# Nonpolar surface and loop fit in a nanobody interface

A protein surface that mixes aliphatic and aromatic side chains with charged and polar groups poses a problem of balance. A partner must shelter the nonpolar parts from water while satisfying any polar groups it buries. Here that surface belonged to a putative pyridoxamine 5'-phosphate oxidase domain-containing protein from an unclassified Candidatus Accumulibacter, and the partner was a nanobody. All structures and binding outcomes came from computational prediction, and none was measured.

Target sequence: MDHASELVLDAAQIDFVCGGVSISAASCRADGLPSLMRAVGCRVAADRRTLNVLLAATPGAGVLDDVRQSGAVAVVFSQPSTHRTLQIKGRDARVVPPEAGDAELAARYRDAFVDELRPLGYPEHVIRTVLGWPADDLVVLQFTAHALFVQTPGPRAGEALAEGGVGGGAGSAGSGGAR

Starting nanobody: QVQLVESGGGLVQAGGSLRLSCAASGNIFGELLMGWYRQTPGSQRELVATIYRGGTNFAGNTNYVDSVKGRFTISGDNAKNTVYLQMSSLKPEDTAVYYCNLLRLPPLGPGAIDYWGQGTQVTVSS

Computed backbone of the complex, before any changes:
Amino acid sequence: MDHASELVLDAAQIDFVCGGVSISAASCRADGLPSLMRAVGCRVAADRRTLNVLLAATPGAGVLDDVRQSGAVAVVFSQPSTHRTLQIKGRDARVVPPEAGDAELAARYRDAFVDELRPLGYPEHVIRTVLGWPADDLVVLQFTAHALFVQTPGPRAGEALAEGGVGGGAGSAGSGGAR
Amino acid sequence: QVQLVESGGGLVQAGGSLRLSCAASGNIFGELLMGWYRQTPGSQRELVATIYRGGTNFAGNTNYVDSVKGRFTISGDNAKNTVYLQMSSLKPEDTAVYYCNLLRLPPLGPGAIDYWGQGTQVTVSS
Repeated sequence: MDHASELVLDAAQIDFVCGGVSISAASCRADGLPSLMRAVGCRVAADRRTLNVLLAATPGAGVLDDVRQSGAVAVVFSQPSTHRTLQIKGRDARVVPPEAGDAELAARYRDAFVDELRPLGYPEHVIRTVLGWPADDLVVLQFTAHALFVQTPGPRAGEALAEGGVGGGAGSAGSGGAR
Repeated sequence: QVQLVESGGGLVQAGGSLRLSCAASGNIFGELLMGWYRQTPGSQRELVATIYRGGTNFAGNTNYVDSVKGRFTISGDNAKNTVYLQMSSLKPEDTAVYYCNLLRLPPLGPGAIDYWGQGTQVTVSS
């Protein structure tokens, strides 16, 4: 299915996933139970469809092992203040080393997340404890966006956000849904 | 829906040691931040130490207030859903009511919910 209907994130989606939003990465293996871990940043490549999600390798070992086995990943980006949520799935995920600058990206992400949560009453030390992994433990989950879903509460929750003529039609129901 | 059961407070001489325990039960699945705060009369509660549990296990992420760093150690027991504060080299300045806190962290968005224990008195005599 490599044709003109593949997903490309728009500028607003890129700003959202690369900002100070909550990031959770999940994968699974053949025995069924999903693994889940909070991520510490995201960057999107110039092609606007390759995502690089930063994780700490030690606590993330379960997710990383599942990704190595299956290539499957689901990443949920959620803005705490609004509950605006975007889920991006991939089936070609790999574990790759961080690039130069990724430690700084993780630090900027932590600062942005602190700023997002401060008005909600979260003390700064809470966020820094949750995201307090050493820079030398970083790895990257790299994958191509295969599907996007809106998960913001409301009548359009769970709808797929597809660009162009992806097989299930544009601007409606999720790619795995009841089409 | 979450209950926290604290134990281990008491009277101890300066230079001594004490271990506080906080057992959590109820709706405690998912990401948690657990920890200890302390309060003296006329002051606000202040952070002592926190520990993060990512998913199913305490992952070793901790944070300490500077005044206890090197003297206090926070740790977790995954099987018992219990957090410990090992306090060593205690000083009269450590005298306070110590409160266990559990913050349930949602994976998506606002509304983490705090739970607090009833507090346990620690008194350090000179």

Residues are numbered sequentially along each chain, without an antibody numbering scheme. Each step mutated the nanobody and was compared with the parent sequence, the best design up to that point.

Initially, the binder's Glu31 formed a salt bridge with target Arg38, while its Tyr37 and Thr50 hydrogen-bonded to target His125 and Thr129, respectively. Its third complementarity-determining loop, CDR3, lay against target Arg38, His83, Tyr122 and Val126.

## The helical face and the region around Arg38

Step 1 changed leucine 33 to valine in CDR1 and alanine 112 to valine in CDR3, and the design ranked far higher, becoming the parent sequence. Binder Val33 kept target Val126 but let go of Thr129, while binder Val112 reached target Gly121 as well as Tyr122. The pose shifted, bringing target Val130 against binder Leu105 and into a backbone hydrogen bond with binder Asn61. The nanobody may have seated better overall, but neither mutation could be credited alone.

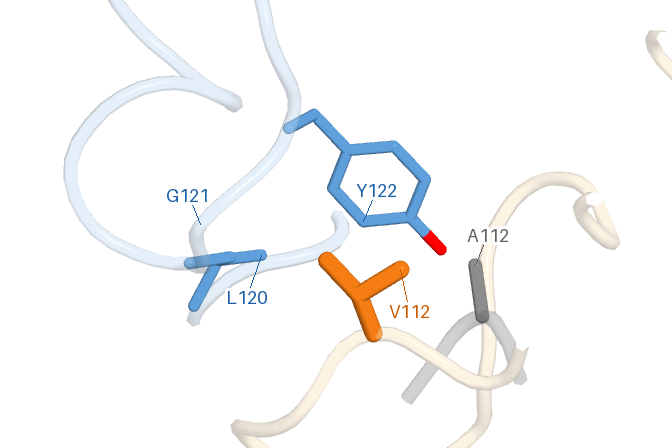
Alanine 112 to valine near target Leu120, Gly121 and Tyr122, with the old binder laid onto the new pose (old side chain gray, new orange, target residues blue). Each close-up shows one of several predicted models, with close polar atoms joined by dashes; the discussion ignores those that don't recur across predictions.

In step 2, leucine 105 to phenylalanine was predicted to stabilize the complex and was carried forward. Leucine had touched only target Val130, whereas the ring also met Arg38, Phe113, Leu117 and Tyr122. A broad, flat side chain probably filled this largely nonpolar pocket more completely. Nearby, binder Pro107 gained contact with target Pro80 and Leu117.

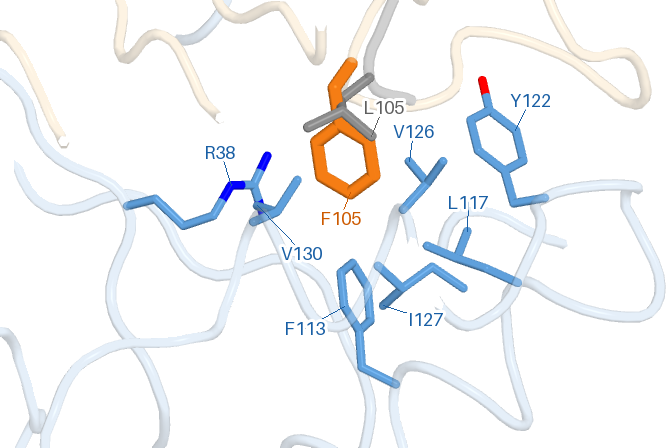
Leucine 105 to phenylalanine among target Arg38, Phe113, Leu117, Tyr122 and Val130.

Step 3 combined phenylalanine 105 to aspartate with proline 107 to glutamate and ranked far worse, leaving the parent in place. Both carboxylates formed salt bridges with target Arg38, and binder Glu107 hydrogen-bonded to target Ser22. However, both positions lost their nonpolar contacts. The ion pairs apparently could not repay that loss and the cost of stripping water from the charges.

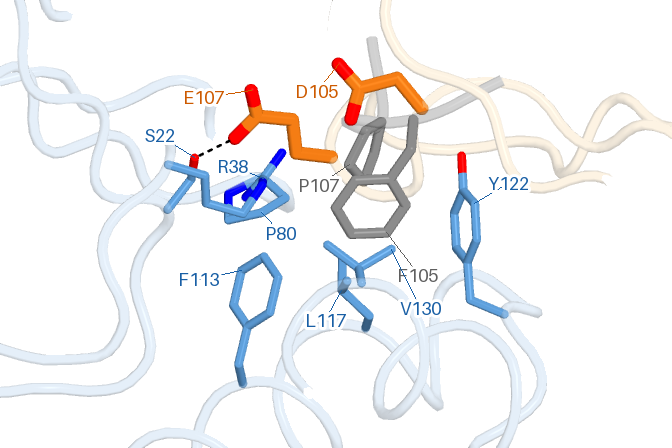
Phenylalanine 105 to aspartate and proline 107 to glutamate, with target Ser22, Arg38, Pro80, Phe113 and Leu117.

## The target loop from Gly121 to Pro123

Asparagine 57 to alanine and leucine 103 to phenylalanine, in step 4, left the ranking about level and were not kept. Binder position 57 had no persistent target contact in either form. Binder Phe103 added target Pro123 to leucine's partners, Tyr122 and Val126, but binder Pro107 and Val112 lost contacts. Gains and losses may have cancelled.

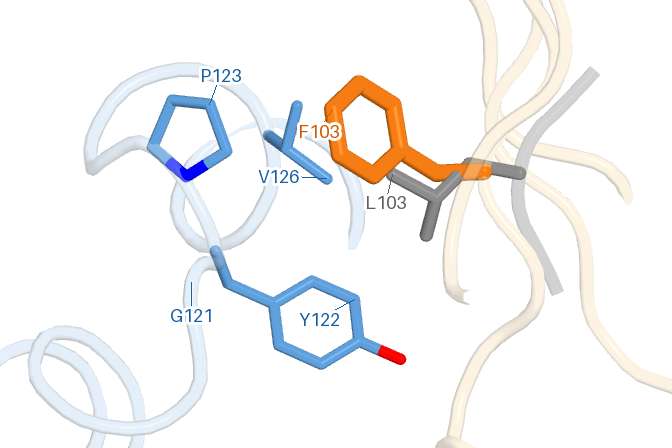
Leucine 103 to phenylalanine beside target Tyr122, Pro123 and Val126.

Step 5, proline 106 to leucine with valine 112 to alanine, ranked lower and was discarded. Proline had only grazed target Arg38 and Tyr122, while binder Leu106 made a backbone hydrogen bond to Tyr122. Binder Ala112, however, fell short of target Gly121, and binder Leu103 and Pro107 lost Tyr122. Looser packing may have outweighed the new bond.

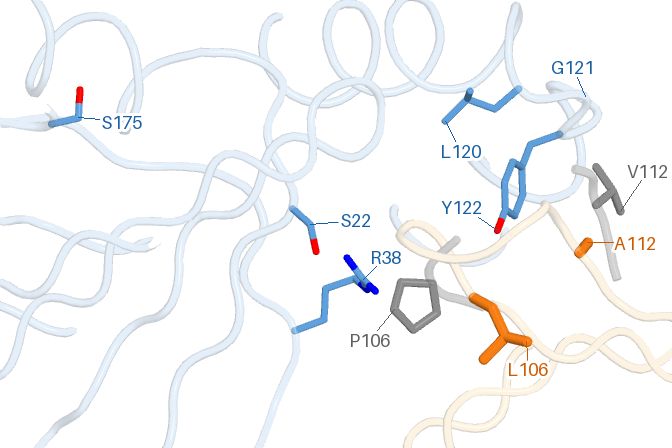
Proline 106 to leucine and valine 112 to alanine, with target Arg38, Leu120, Gly121 and Tyr122.

With leucine 103 to tyrosine and proline 106 to glutamate, step 6 ranked better and supplied the new parent sequence. Binder Tyr103 traded target Tyr122 for Pro123 and retained Val126, a plausible fit because aromatic rings stack well against proline. Binder Glu106 hydrogen-bonded to target Tyr122 through the backbone, without forming a salt bridge. Binder Pro107 also exchanged target Tyr122 for Phe113, and binder Leu108 reached target Ser78. The contributions of the two mutations could not be separated.

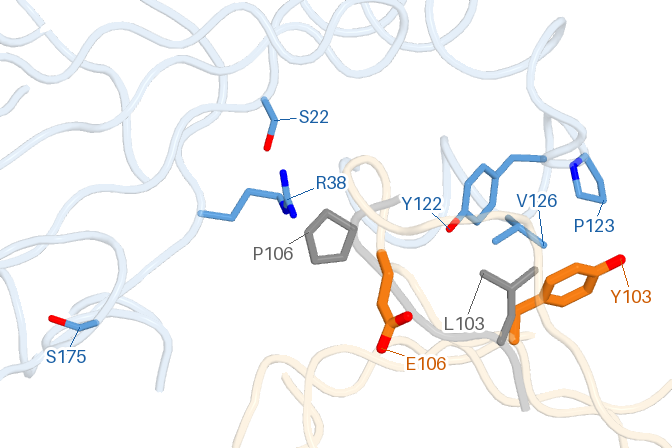
Leucine 103 to tyrosine and proline 106 to glutamate, with target Arg38, Tyr122, Pro123 and Val126.

## The patch around Pro80, Phe113 and Leu117

Proline 107 to phenylalanine, in step 7, was predicted to destabilize the complex and was dropped. The ring kept target Pro80 and Leu117 but touched Tyr122 in place of Phe113, and binder Leu108 came away from target Ser78 and Pro80. Proline's compact shape and restricted backbone may have positioned both residues.

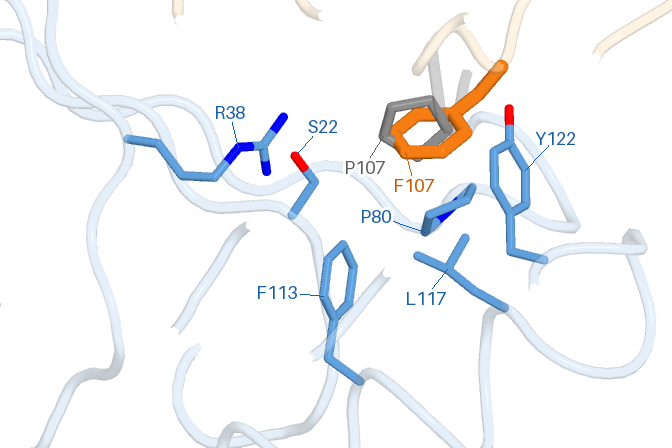
Proline 107 to phenylalanine near target Pro80, Phe113, Leu117 and Tyr122.

Step 8 changed arginine 104 to tryptophan and ranked lower, so arginine stayed. The backbone hydrogen bond from this position to target Tyr122 faded to a marginal contact, and binder Pro107 lost target Phe113. The bulky indole probably altered the course of the loop while gaining little for itself.

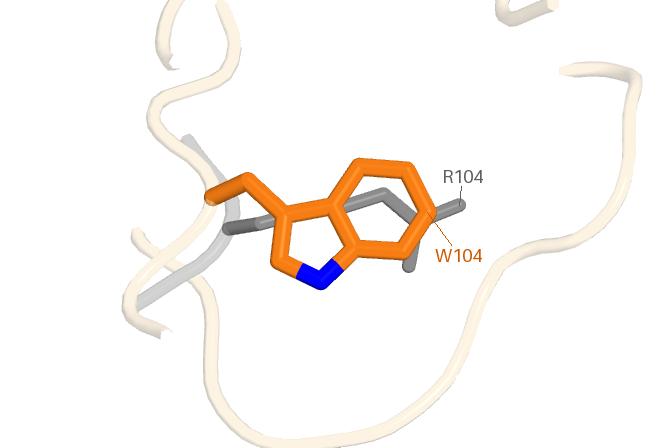
Arginine 104 to tryptophan, with no target residue close enough to be drawn.

In step 9, phenylalanine 105 to tryptophan with glutamate 106 to leucine ranked worse and was set aside. Binder Trp105 gained target Val126 and Ile127 but lost Arg38, while binder Leu106 preserved the backbone bond. Elsewhere, binder Tyr52 and Ala59 left target Trp133, and binder Pro107 left target Phe113. The larger ring may have displaced other parts of the interface, although the loss of glutamate could also have mattered.

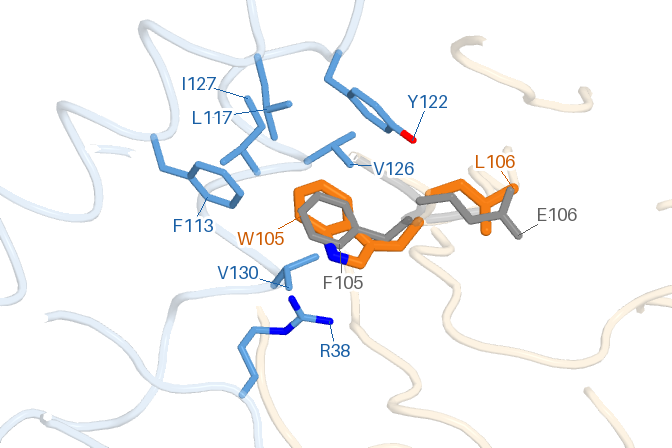
Phenylalanine 105 to tryptophan and glutamate 106 to leucine, with target Arg38, Phe113, Tyr122, Val126 and Ile127.

## CDR3 along both sides of Tyr122

A large fall in rank followed phenylalanine 105 to histidine and valine 112 to proline in step 10, and neither was retained. Of phenylalanine's target partners, the smaller, more polar histidine kept only Val130. Binder Pro112 still met target Gly121 and Tyr122, but binder Arg104 lost its backbone bond. An underfilled pocket and a distorted loop were both plausible causes.

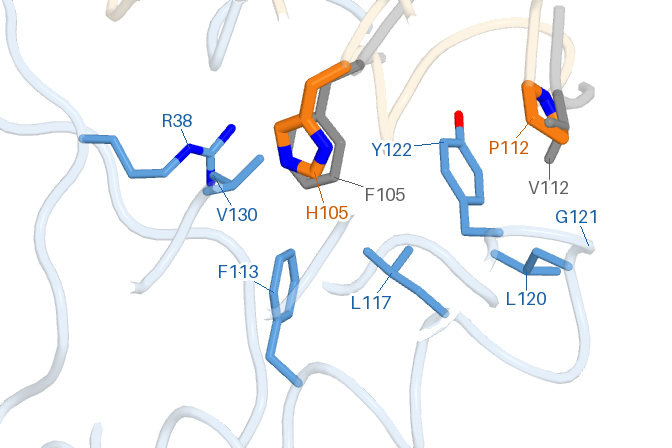
Phenylalanine 105 to histidine and valine 112 to proline, with target Phe113, Leu117, Gly121, Tyr122 and Val130.

Step 11 paired isoleucine 51 to aspartate in CDR2 with proline 107 to threonine, ranked far lower and was rejected. Binder position 51 only brushed target Thr129 in either form. Binder Thr107 lost target Phe113, and binder Leu108 lost target Pro80. These modest changes hardly explained so large a fall. The isoleucine usually points into a nanobody's core, so a charge there may have strained the fold.

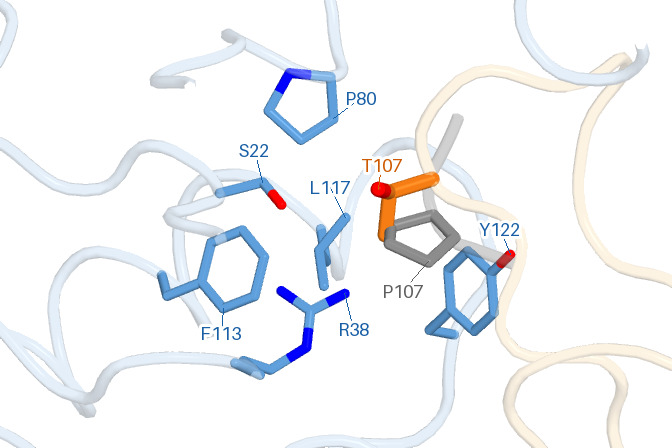
Proline 107 to threonine near target Pro80, Phe113 and Leu117.

Valine 112 to leucine, the sole mutation of step 12, was predicted to destabilize the complex greatly, and valine remained. Leucine touched target Tyr122 but no longer Gly121. Binder Arg104 lost its backbone bond, and binder Pro107 lost target Pro80 and Phe113. Since both side chains are nonpolar, shape was the likely cause, with the longer leucine shifting the loop.

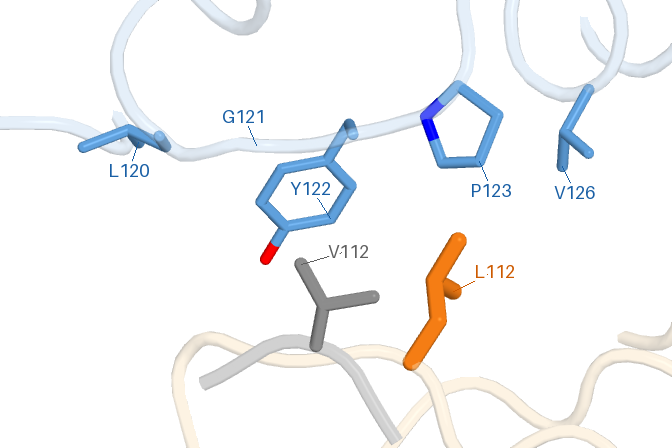
Valine 112 to leucine beside target Leu120, Gly121 and Tyr122.

Step 13 introduced phenylalanine 105 to methionine and glutamate 106 to lysine, which together ranked worse and were not adopted. Binder Met105 kept target Tyr122 and Val130 and made a backbone bond to Tyr122, but gave up Arg38, Phe113 and Leu117. Binder Lys106 lacked glutamate's backbone bond, and binder Pro107 lost its patch. A flexible chain may have replaced the ring poorly, and a positive charge may have been unwelcome near target Arg38.

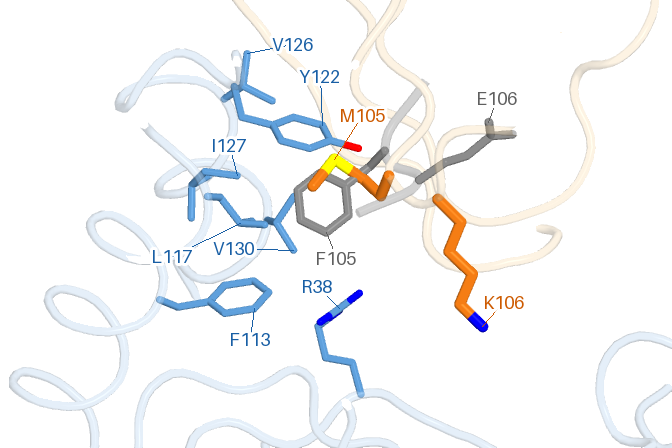
Phenylalanine 105 to methionine and glutamate 106 to lysine, with target Arg38, Phe113, Leu117, Tyr122 and Val130.

Glutamate 106 to isoleucine and proline 107 to tryptophan ranked far worse in step 14, so the parent stood. Binder Trp107 reached the same target residues as proline, but binder Ile106 lacked the backbone bond to target Tyr122. Binder Leu108 lost target Ser78 and Pro80, and binder Tyr52 lost target Trp133. Added bulk again seemed to come at the expense of other contacts.

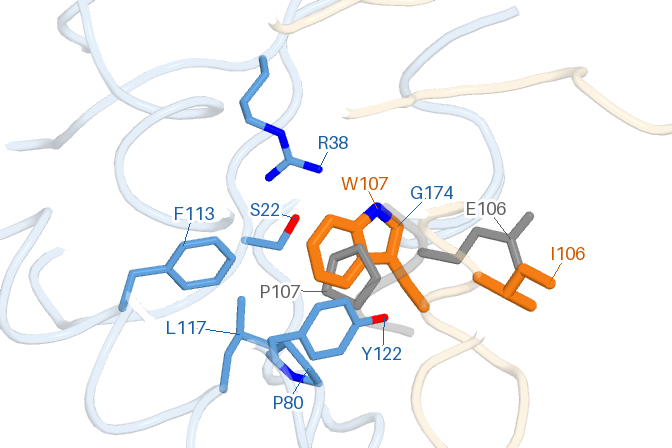
Glutamate 106 to isoleucine and proline 107 to tryptophan, with target Arg38, Pro80, Phe113, Leu117 and Tyr122.

## CDR2 and Trp133

In step 15, isoleucine 51 to phenylalanine with alanine 59 to threonine ranked about the same, and the parent was retained. Binder position 51 stayed marginal to target Thr129, and binder Thr59 only skimmed target Trp133, against which alanine had rested. That contact was perhaps minor, and position 51 appeared to tolerate another nonpolar residue.

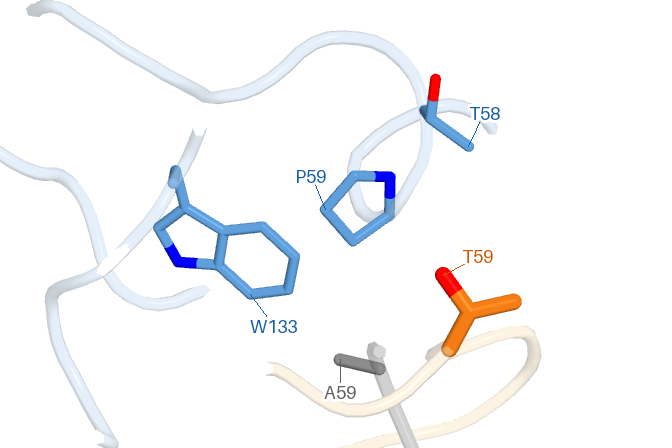
Alanine 59 to threonine near target Thr58, Pro59 and Trp133.

## The interface as a whole

The best design was that of step 6, carrying Val33, Tyr103, Phe105, Glu106 and Val112. It ranked far higher than the start, and its interface was predicted with confidence.

Final nanobody: QVQLVESGGGLVQAGGSLRLSCAASGNIFGELVMGWYRQTPGSQRELVATIYRGGTNFAGNTNYVDSVKGRFTISGDNAKNTVYLQMSSLKPEDTAVYYCNLYRFEPLGPGVIDYWGQGTQVTVSS

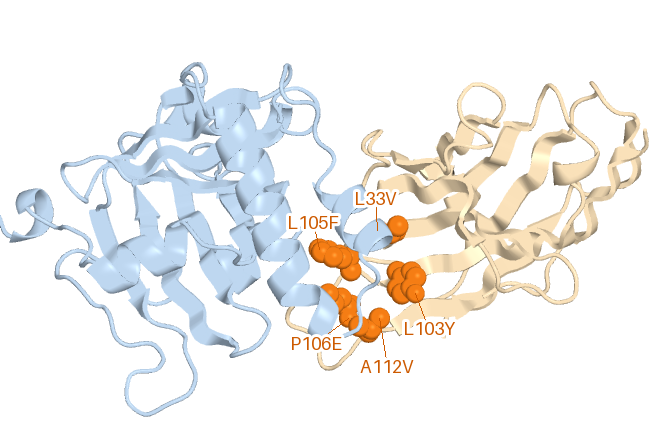
The whole final complex, with the target in pale blue, the binder in pale orange and side chains that differ from the start as orange spheres.

The predictions favored a closely fitted CDR3. Single mutations supported phenylalanine at binder position 105, among target Arg38, Phe113, Leu117, Tyr122 and Val130. They also supported proline at 107 against target Pro80, Phe113 and Leu117, compact valine at 112 against target Gly121 and Tyr122, and arginine at 104, whose backbone bonded to Tyr122. The binder's small Val33, aromatic Tyr103 and acidic Glu106 were favored only as members of pairs. Its Glu31, Tyr37, Thr50 and Asn61 supplied polar anchors that were never varied.

The predictions argued against extra bulk at binder positions 104, 107 and 112 and, less directly, against charge at 51 or trading the nonpolar contacts of 105 and 107 for salt bridges. The preferred side chains filled their own sites while leaving their neighbors' contacts intact.